# Side-chain changes in a minibinder against an XkdN-like protein

A tryptophan in a loop of the XkdN-like protein marks the site considered here, which also takes in neighbouring helices and a strand. A helical minibinder of 78 residues is modelled against this surface. All structures and binding outcomes below come from computational prediction, and none has been measured.

Target sequence: MDMKSFLKQNVRKPEEEKVIATKRVLKENGEPEEWIIKAITNTTDDRLRKNNTKTVNRGKGVYVPELDTTAYLKDLVVNSVVYPDLENKEAQDSWNVMGAGQLLDCLLLPGEYNALVEKVQKINGWDISLPDLVDEAKN

Starting binder sequence: MFSRRFRRFLLRVYRYFKKVGYPYKDYLVVKFQLMMDVRDAGLEGDEDPSEETYLKMFRKYLKRLERKYPKVRRKLRR

The predicted pose of the binder on its target:
């Protein structure tokens, strides 16, 4: 049994993907900035799920964990974005916000945010998009 | 890998959201939650989960949506 395929140097690195998240943020040459996204690790994902899971009382003294999926998805986006650096203090200060999630809210319109969520989900292995579903139904 | 039956169910959910007027942002959340439920339950490899199984999963999220948007539900009853 040969373990060569599992050695770090023989496993493909996760792909980085360039996306235009918004046309409102421009390079010096006037072209839209290209954001870079990348899949997170399983360790990071475990942390994000834990941080966004709360205990909910279902009655009769039964407490169950419940994921705040909206908050989790925002954390997933924040942790999947390699560029721009959403933790940059100068950028956050210029928008009078604290934290990467609030900066993201300032930079993106709601539709732009939703589109980025889908791309981030796809790169992280949650790869069902509405366009794909529609295309499949036409066949 | 998610089954063709599940993928068709997700499209049915979208069409229902569009019909009743639930926002697209909520569809994205529910779609992702259903994907996590199916994967976490190990149902990806179940070649014949009934649509009733998917409907039971969806009903809990639908109840949350109905509480969040009670006005949308009333318009359906015309």

Each mutant is compared with the template, meaning the best design at that point. Changes always refer to the binder.

## 1. Q33N

Gln33, in the binder's second helix, hydrogen-bonds to target Thr69. On shortening it to asparagine, predicted binding is essentially unchanged, and the template stays. Asn33 keeps the bond and lies against Thr69, which may offset the lost contact between binder Phe32 and target Gln121.

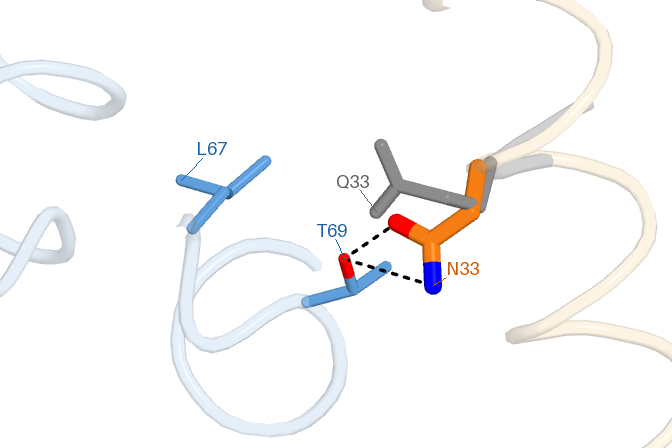
Q33N near target Leu67 and Thr69, with the old side chain gray, the new one orange and target residues blue. Here and below, any dashes link polar atoms that lie close in one sampled model; the discussion ignores those that don't recur across predictions.

## 2. R64N

Arg64, in the binder's third helix, forms a salt bridge with target Glu66. Asparagine here leaves expected affinity about the same and is not adopted. Asn64 has no lasting contact with the target, suggesting that the bridge contributes little.

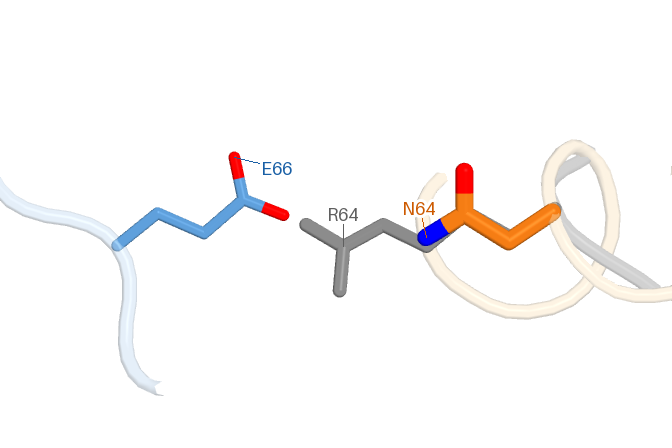
R64N beside target Glu66.

## 3. M36I

Met36, in the binder's second helix, rests against target Leu67 and Trp126. With isoleucine, predicted binding is improved, and this mutant becomes the template. Ile36 keeps both partners and adds target Tyr72. Its branched, less flexible side chain probably fits this hydrophobic patch more snugly.

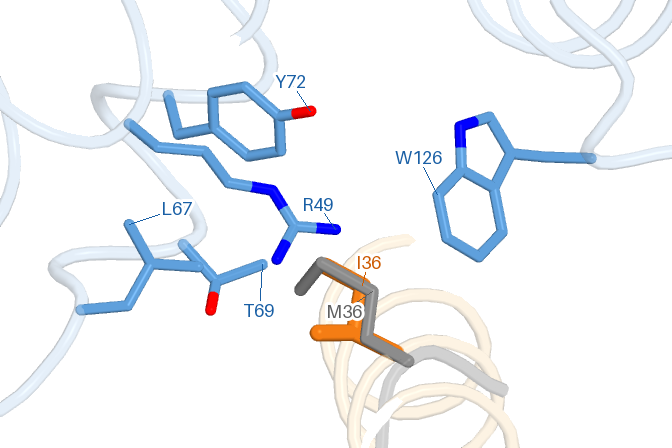
M36I among target Leu67, Tyr72 and Trp126.

## 4. Q33N

The change to asparagine returns on the Ile36 template, where binder Gln33 lies against target Thr69. This time the mutant is a far poorer predicted binder and is discarded. No reliable bound arrangement emerges, so contacts cannot explain the result. The contrast with mutant 1 suggests that tolerance at position 33 depends on residue 36, a helical turn away.

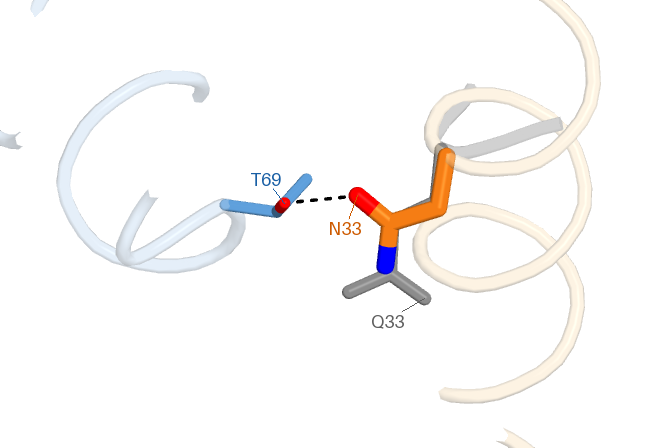
Q33N beside target Thr69.

## 5. F6W

Phe6, in the binder's first helix, contacts Ile128 in the target loop. Enlarging it to tryptophan is predicted to destabilize the complex greatly, so Phe6 stays. Trp6 finds no stable partner, and binder Phe2 and Leu10 also leave Ile128. The larger ring may displace this whole cluster, a loss that new contacts along the second helix apparently cannot repay.

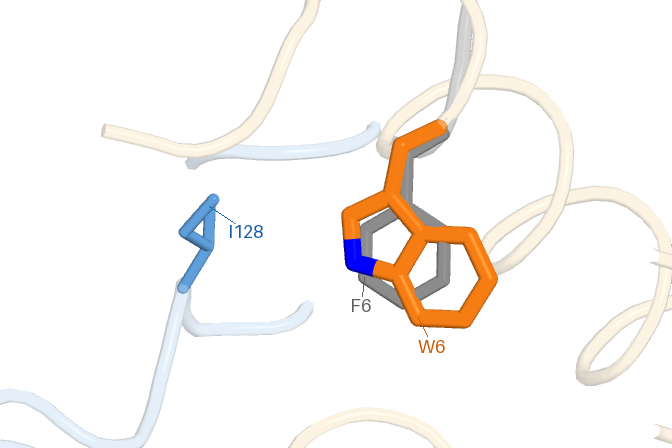
F6W beside target Ile128.

## 6. V29E

Binder Val29, which sits in the second helix against target Thr69, becomes glutamate. Predicted binding is sharply reduced, and the change is dropped. Glu29 hydrogen-bonds to target Thr70 in place of the Thr69 packing. That bond probably fails to cover the cost of partly burying a charge.

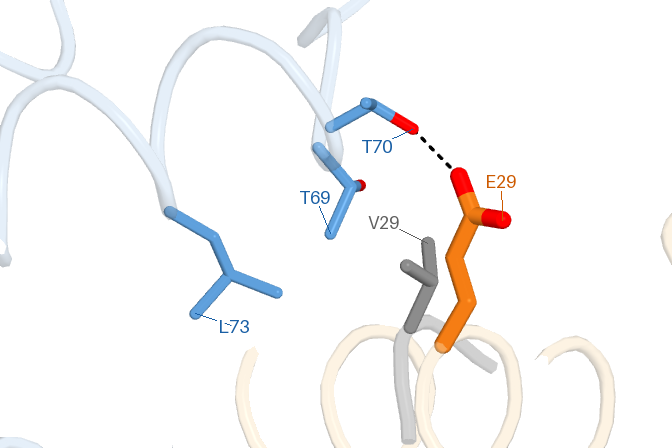
V29E near target Thr69, Thr70 and Leu73.

## 7. F6G

Glycine removes the ring that binder Phe6 places on target Ile128. This is expected to reduce affinity greatly, and the template stands. Gly6 makes no persistent contact, and binder Phe2 and Leu10 again lose Ile128. With both larger and smaller residues disfavored, phenylalanine seems well sized to organize the cluster.

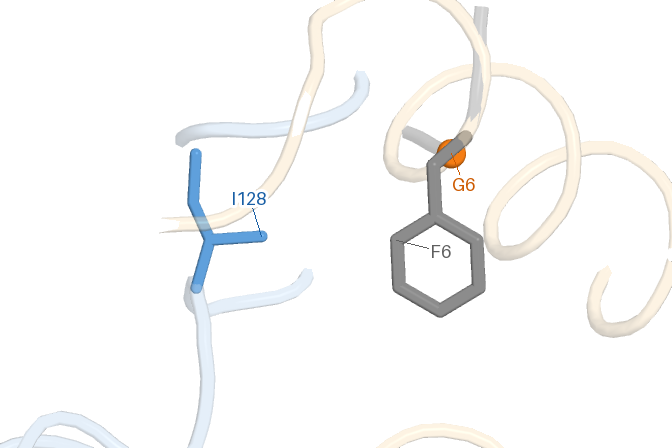
F6G beside target Ile128.

## 8. D40Y

Asp40, in the binder's second helix, forms a salt bridge with target Arg49. Tyrosine in its place gives a much poorer predicted binder and is not kept. Tyr40 only grazes Arg49, so this charge pair appears to matter far more than the one removed in mutant 2.

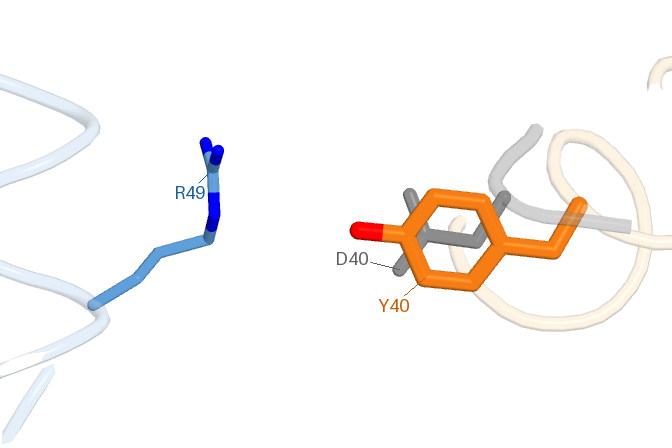
D40Y beside target Arg49.

## 9. F32W+I36T

Binder Phe32, in the second helix, nestles among target Thr69, Tyr72, Leu73, Gln121 and Trp126, while binder Ile36 meets Leu67, Tyr72 and Trp126. Changing both is predicted to destabilize the complex severely, and neither change is retained. The binder cannot be placed with confidence. Crowding by tryptophan or the polarity of threonine could be responsible, but their effects are not separated.

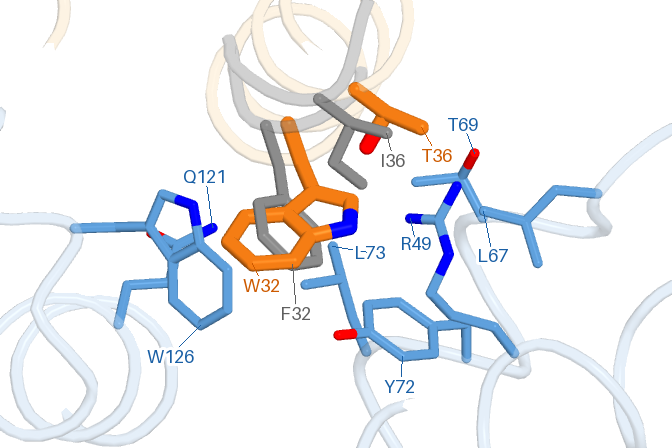
F32W+I36T among target Leu67, Thr69, Tyr72, Leu73 and Trp126.

## 10. K31W

Lys31, in the binder's second helix, donates a hydrogen bond to the backbone of target Ile128. With tryptophan, predicted binding is reduced, and lysine stays. Trp31 trades the bond for packing against target Ile128, Ser129 and Leu133. A flexible, positively charged side chain may suit this position better than a bulky ring.

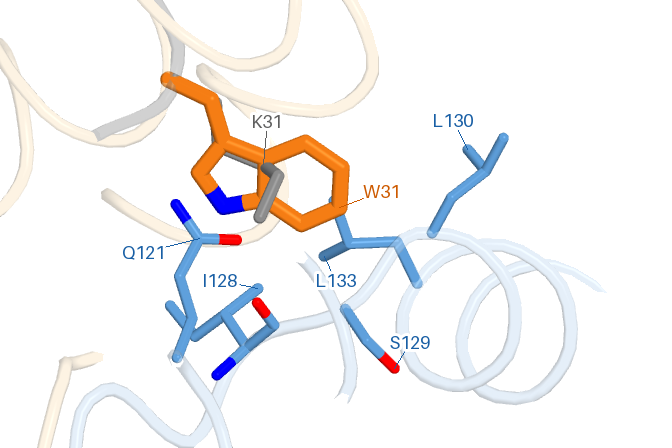
K31W near target Ile128, Ser129 and Leu133.

## 11. L10Q+F32W

Leu10, in the binder's first helix, touches target Ile128, and binder Phe32 occupies the patch around target Tyr72 and Trp126. Glutamine and tryptophan at these respective positions are expected to reduce affinity sharply, so the template is kept. Again there is no dependable model of the complex. Suspicion falls on F32W, shared with mutant 9, although it is not isolated in either.

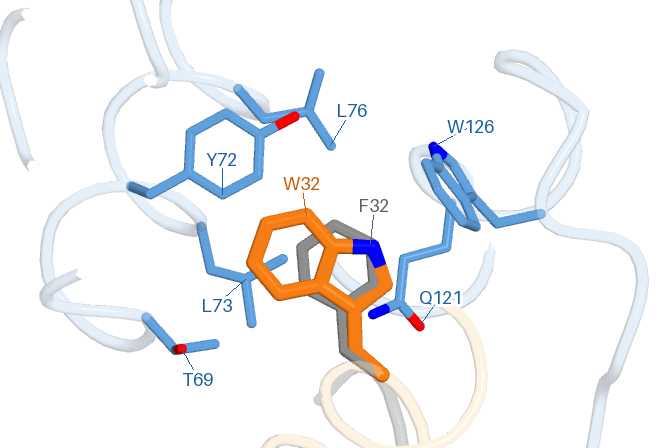
F32W among target Thr69, Tyr72, Leu73, Leu76 and Trp126.

## 12. M35Q

Met35, in the binder's second helix, spans target Trp126 and Ile128. The glutamine mutant is a poorer predicted binder and is set aside. Gln35 reaches the same residues, though binder Phe2 loses Trp126. An amide is probably a worse match than methionine for these nonpolar surfaces.

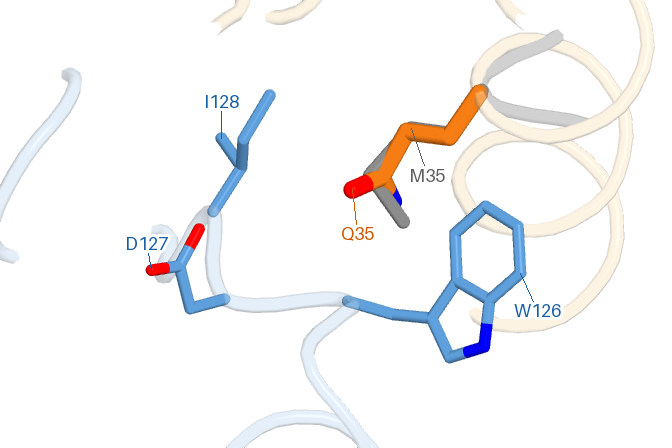
M35Q beside target Trp126, Asp127 and Ile128.

## 13. K25Q+I36M

Binder Lys25, which only brushes target Asn114, becomes glutamine, while binder Ile36, lying on target Leu67, Tyr72 and Trp126, reverts to methionine. Predicted binding is reduced, and both changes are dropped. Gln25 remains peripheral, and Met36 loses Tyr72. The reversion is the likelier cause, since mutant 3 isolates the opposite change.

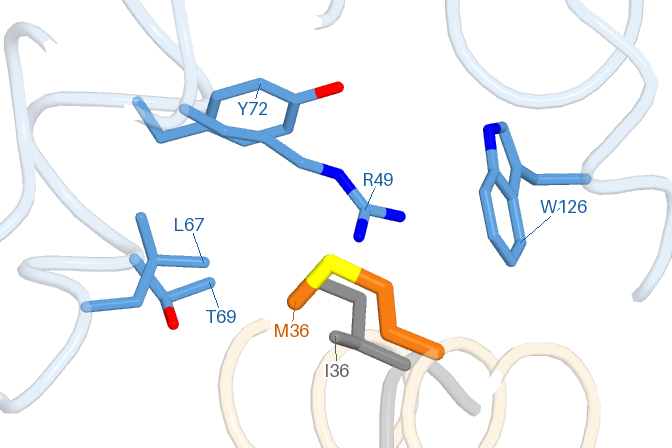
I36M among target Leu67, Tyr72 and Trp126.

## 14. L10Q

Binder Leu10, next to target Ile128, now changes to glutamine alone. The change is predicted to stabilize the complex and enters the template. Gln10 still touches Ile128, and binder Leu28 gains target Val117. Binder Lys31 adds a hydrogen bond to target Gln121 and packing against Ile128. The benefit may therefore come from a subtle reseating of the interface. This result further implicates F32W in mutant 11.

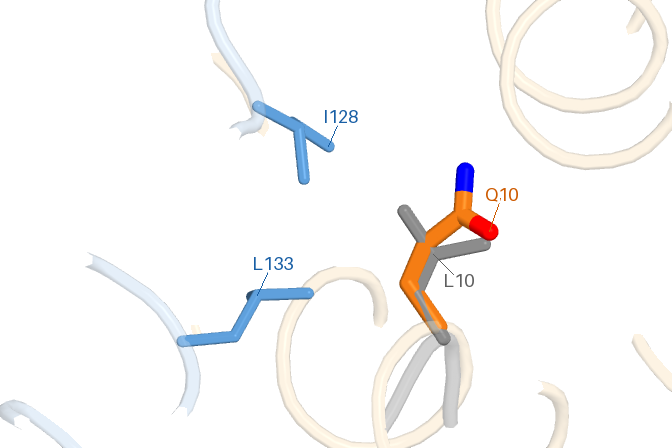
L10Q near target Ile128 and Leu133.

## 15. V29E

On the Gln10 template, glutamate again replaces binder Val29 against target Thr69. Predicted binding is greatly reduced, and valine stays. Glu29 bonds to target Thr70 as before, while the contacts just gained by binder Leu28 and Lys31 disappear. The same result on two templates suggests a local mismatch with the charged side chain.

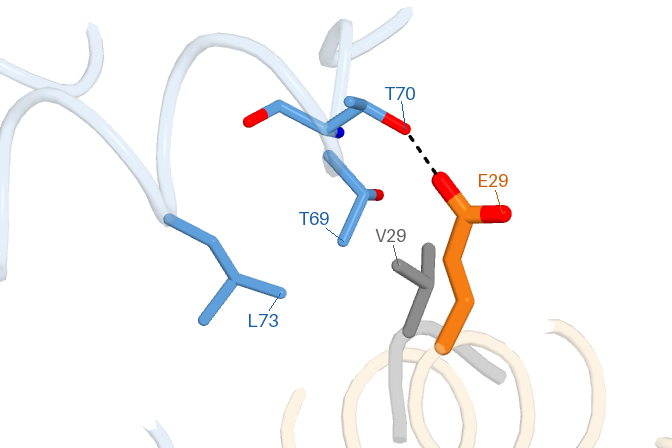
V29E near target Thr69, Thr70 and Leu73.

## 16. R8Y+K31R

Arg8, in the binder's first helix, has no regular target partner, whereas binder Lys31 bonds to target Gln121 and the Ile128 backbone. Together, tyrosine at 8 and arginine at 31 are expected to enhance affinity, and both are carried forward.

Tyr8 lies against target Pro131, a favorable type of pairing between an aromatic ring and proline. Arg31 keeps the Gln121 bond but leaves Ile128. Nearby, binder Leu11 takes over target Leu130 from binder Tyr24, and binder Arg7 loses its salt bridge to target Glu136. The proline contact is a plausible source of the gain, but neither change can be credited alone.

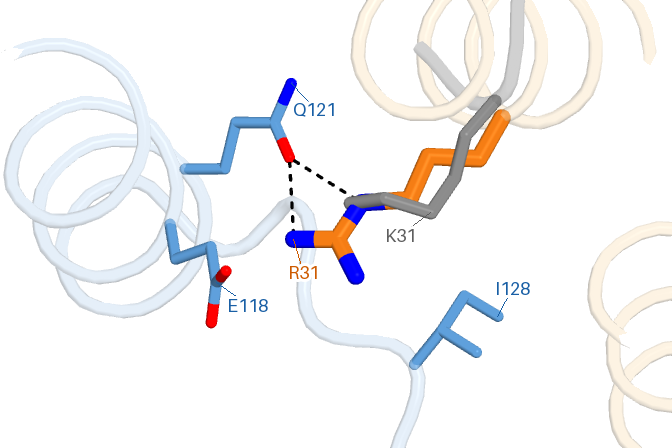
K31R near target Glu118, Gln121 and Ile128.

## 17. Q33N+E47D

Both changes shorten a binder side chain: Gln33 rests on target Thr69, and Glu47 sits in a loop without sustained target contact. The result is a far poorer predicted binder, and the template stands. Asn33 touches and hydrogen-bonds to Thr69 while Asp47 stays unengaged, so the contacts do not explain the loss. Mutant 4 makes Q33N the likelier cause.

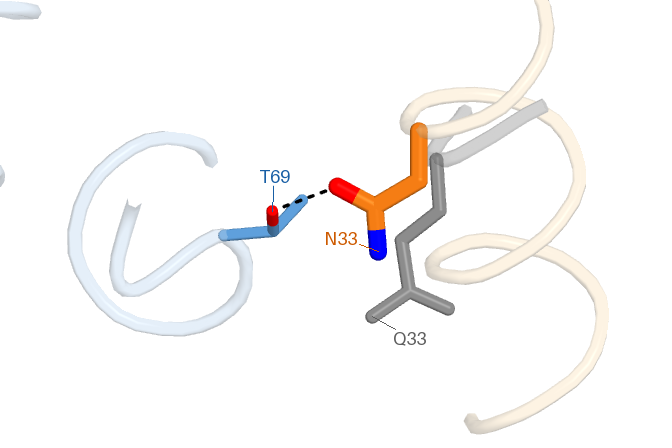
Q33N beside target Thr69.

## The final design and what the target favors

Mutant 16 is the best design overall. It carries R8Y+L10Q+K31R+M36I, has a confidently modelled interface, and is a far better predicted binder than the starting sequence.

Final binder sequence: MFSRRFRYFQLRVYRYFKKVGYPYKDYLVVRFQLMIDVRDAGLEGDEDPSEETYLKMFRKYLKRLERKYPKVRRKLRR

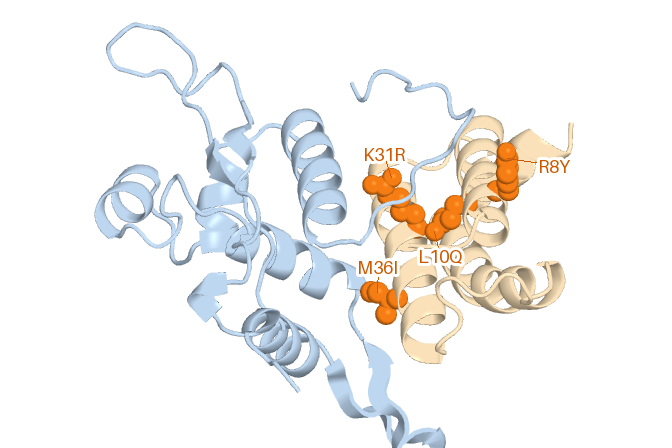
The final complex, with the target pale blue, the binder pale orange and side chains that differ from the start as orange spheres.

The predictions favor a closely fitted hydrophobic core around target Trp126, supplied by the binder's second helix: phenylalanine at 32, methionine at 35 and branched isoleucine at 36, which also reaches target Tyr72. Beside it, binder Val29 and Gln33 cover target Thr69. On the first helix, phenylalanine at 6 appears to anchor a cluster on target Ile128, where glutamine is preferred to leucine at 10.

Around this core, the predictions favor aspartate at 40 facing target Arg49, and the combination of Arg31 bonding to target Gln121 with Tyr8 on target Pro131. The salt bridge from binder position 64 appears dispensable.

They disfavor tryptophan at binder positions 6, 31 and probably 32, along with glycine at 6, glutamate at 29, glutamine at 35, tyrosine at 40 and, once Ile36 is present, asparagine at 33. At this site, a side chain of matching size and polarity is expected to serve better than added bulk or an extra hydrogen bond.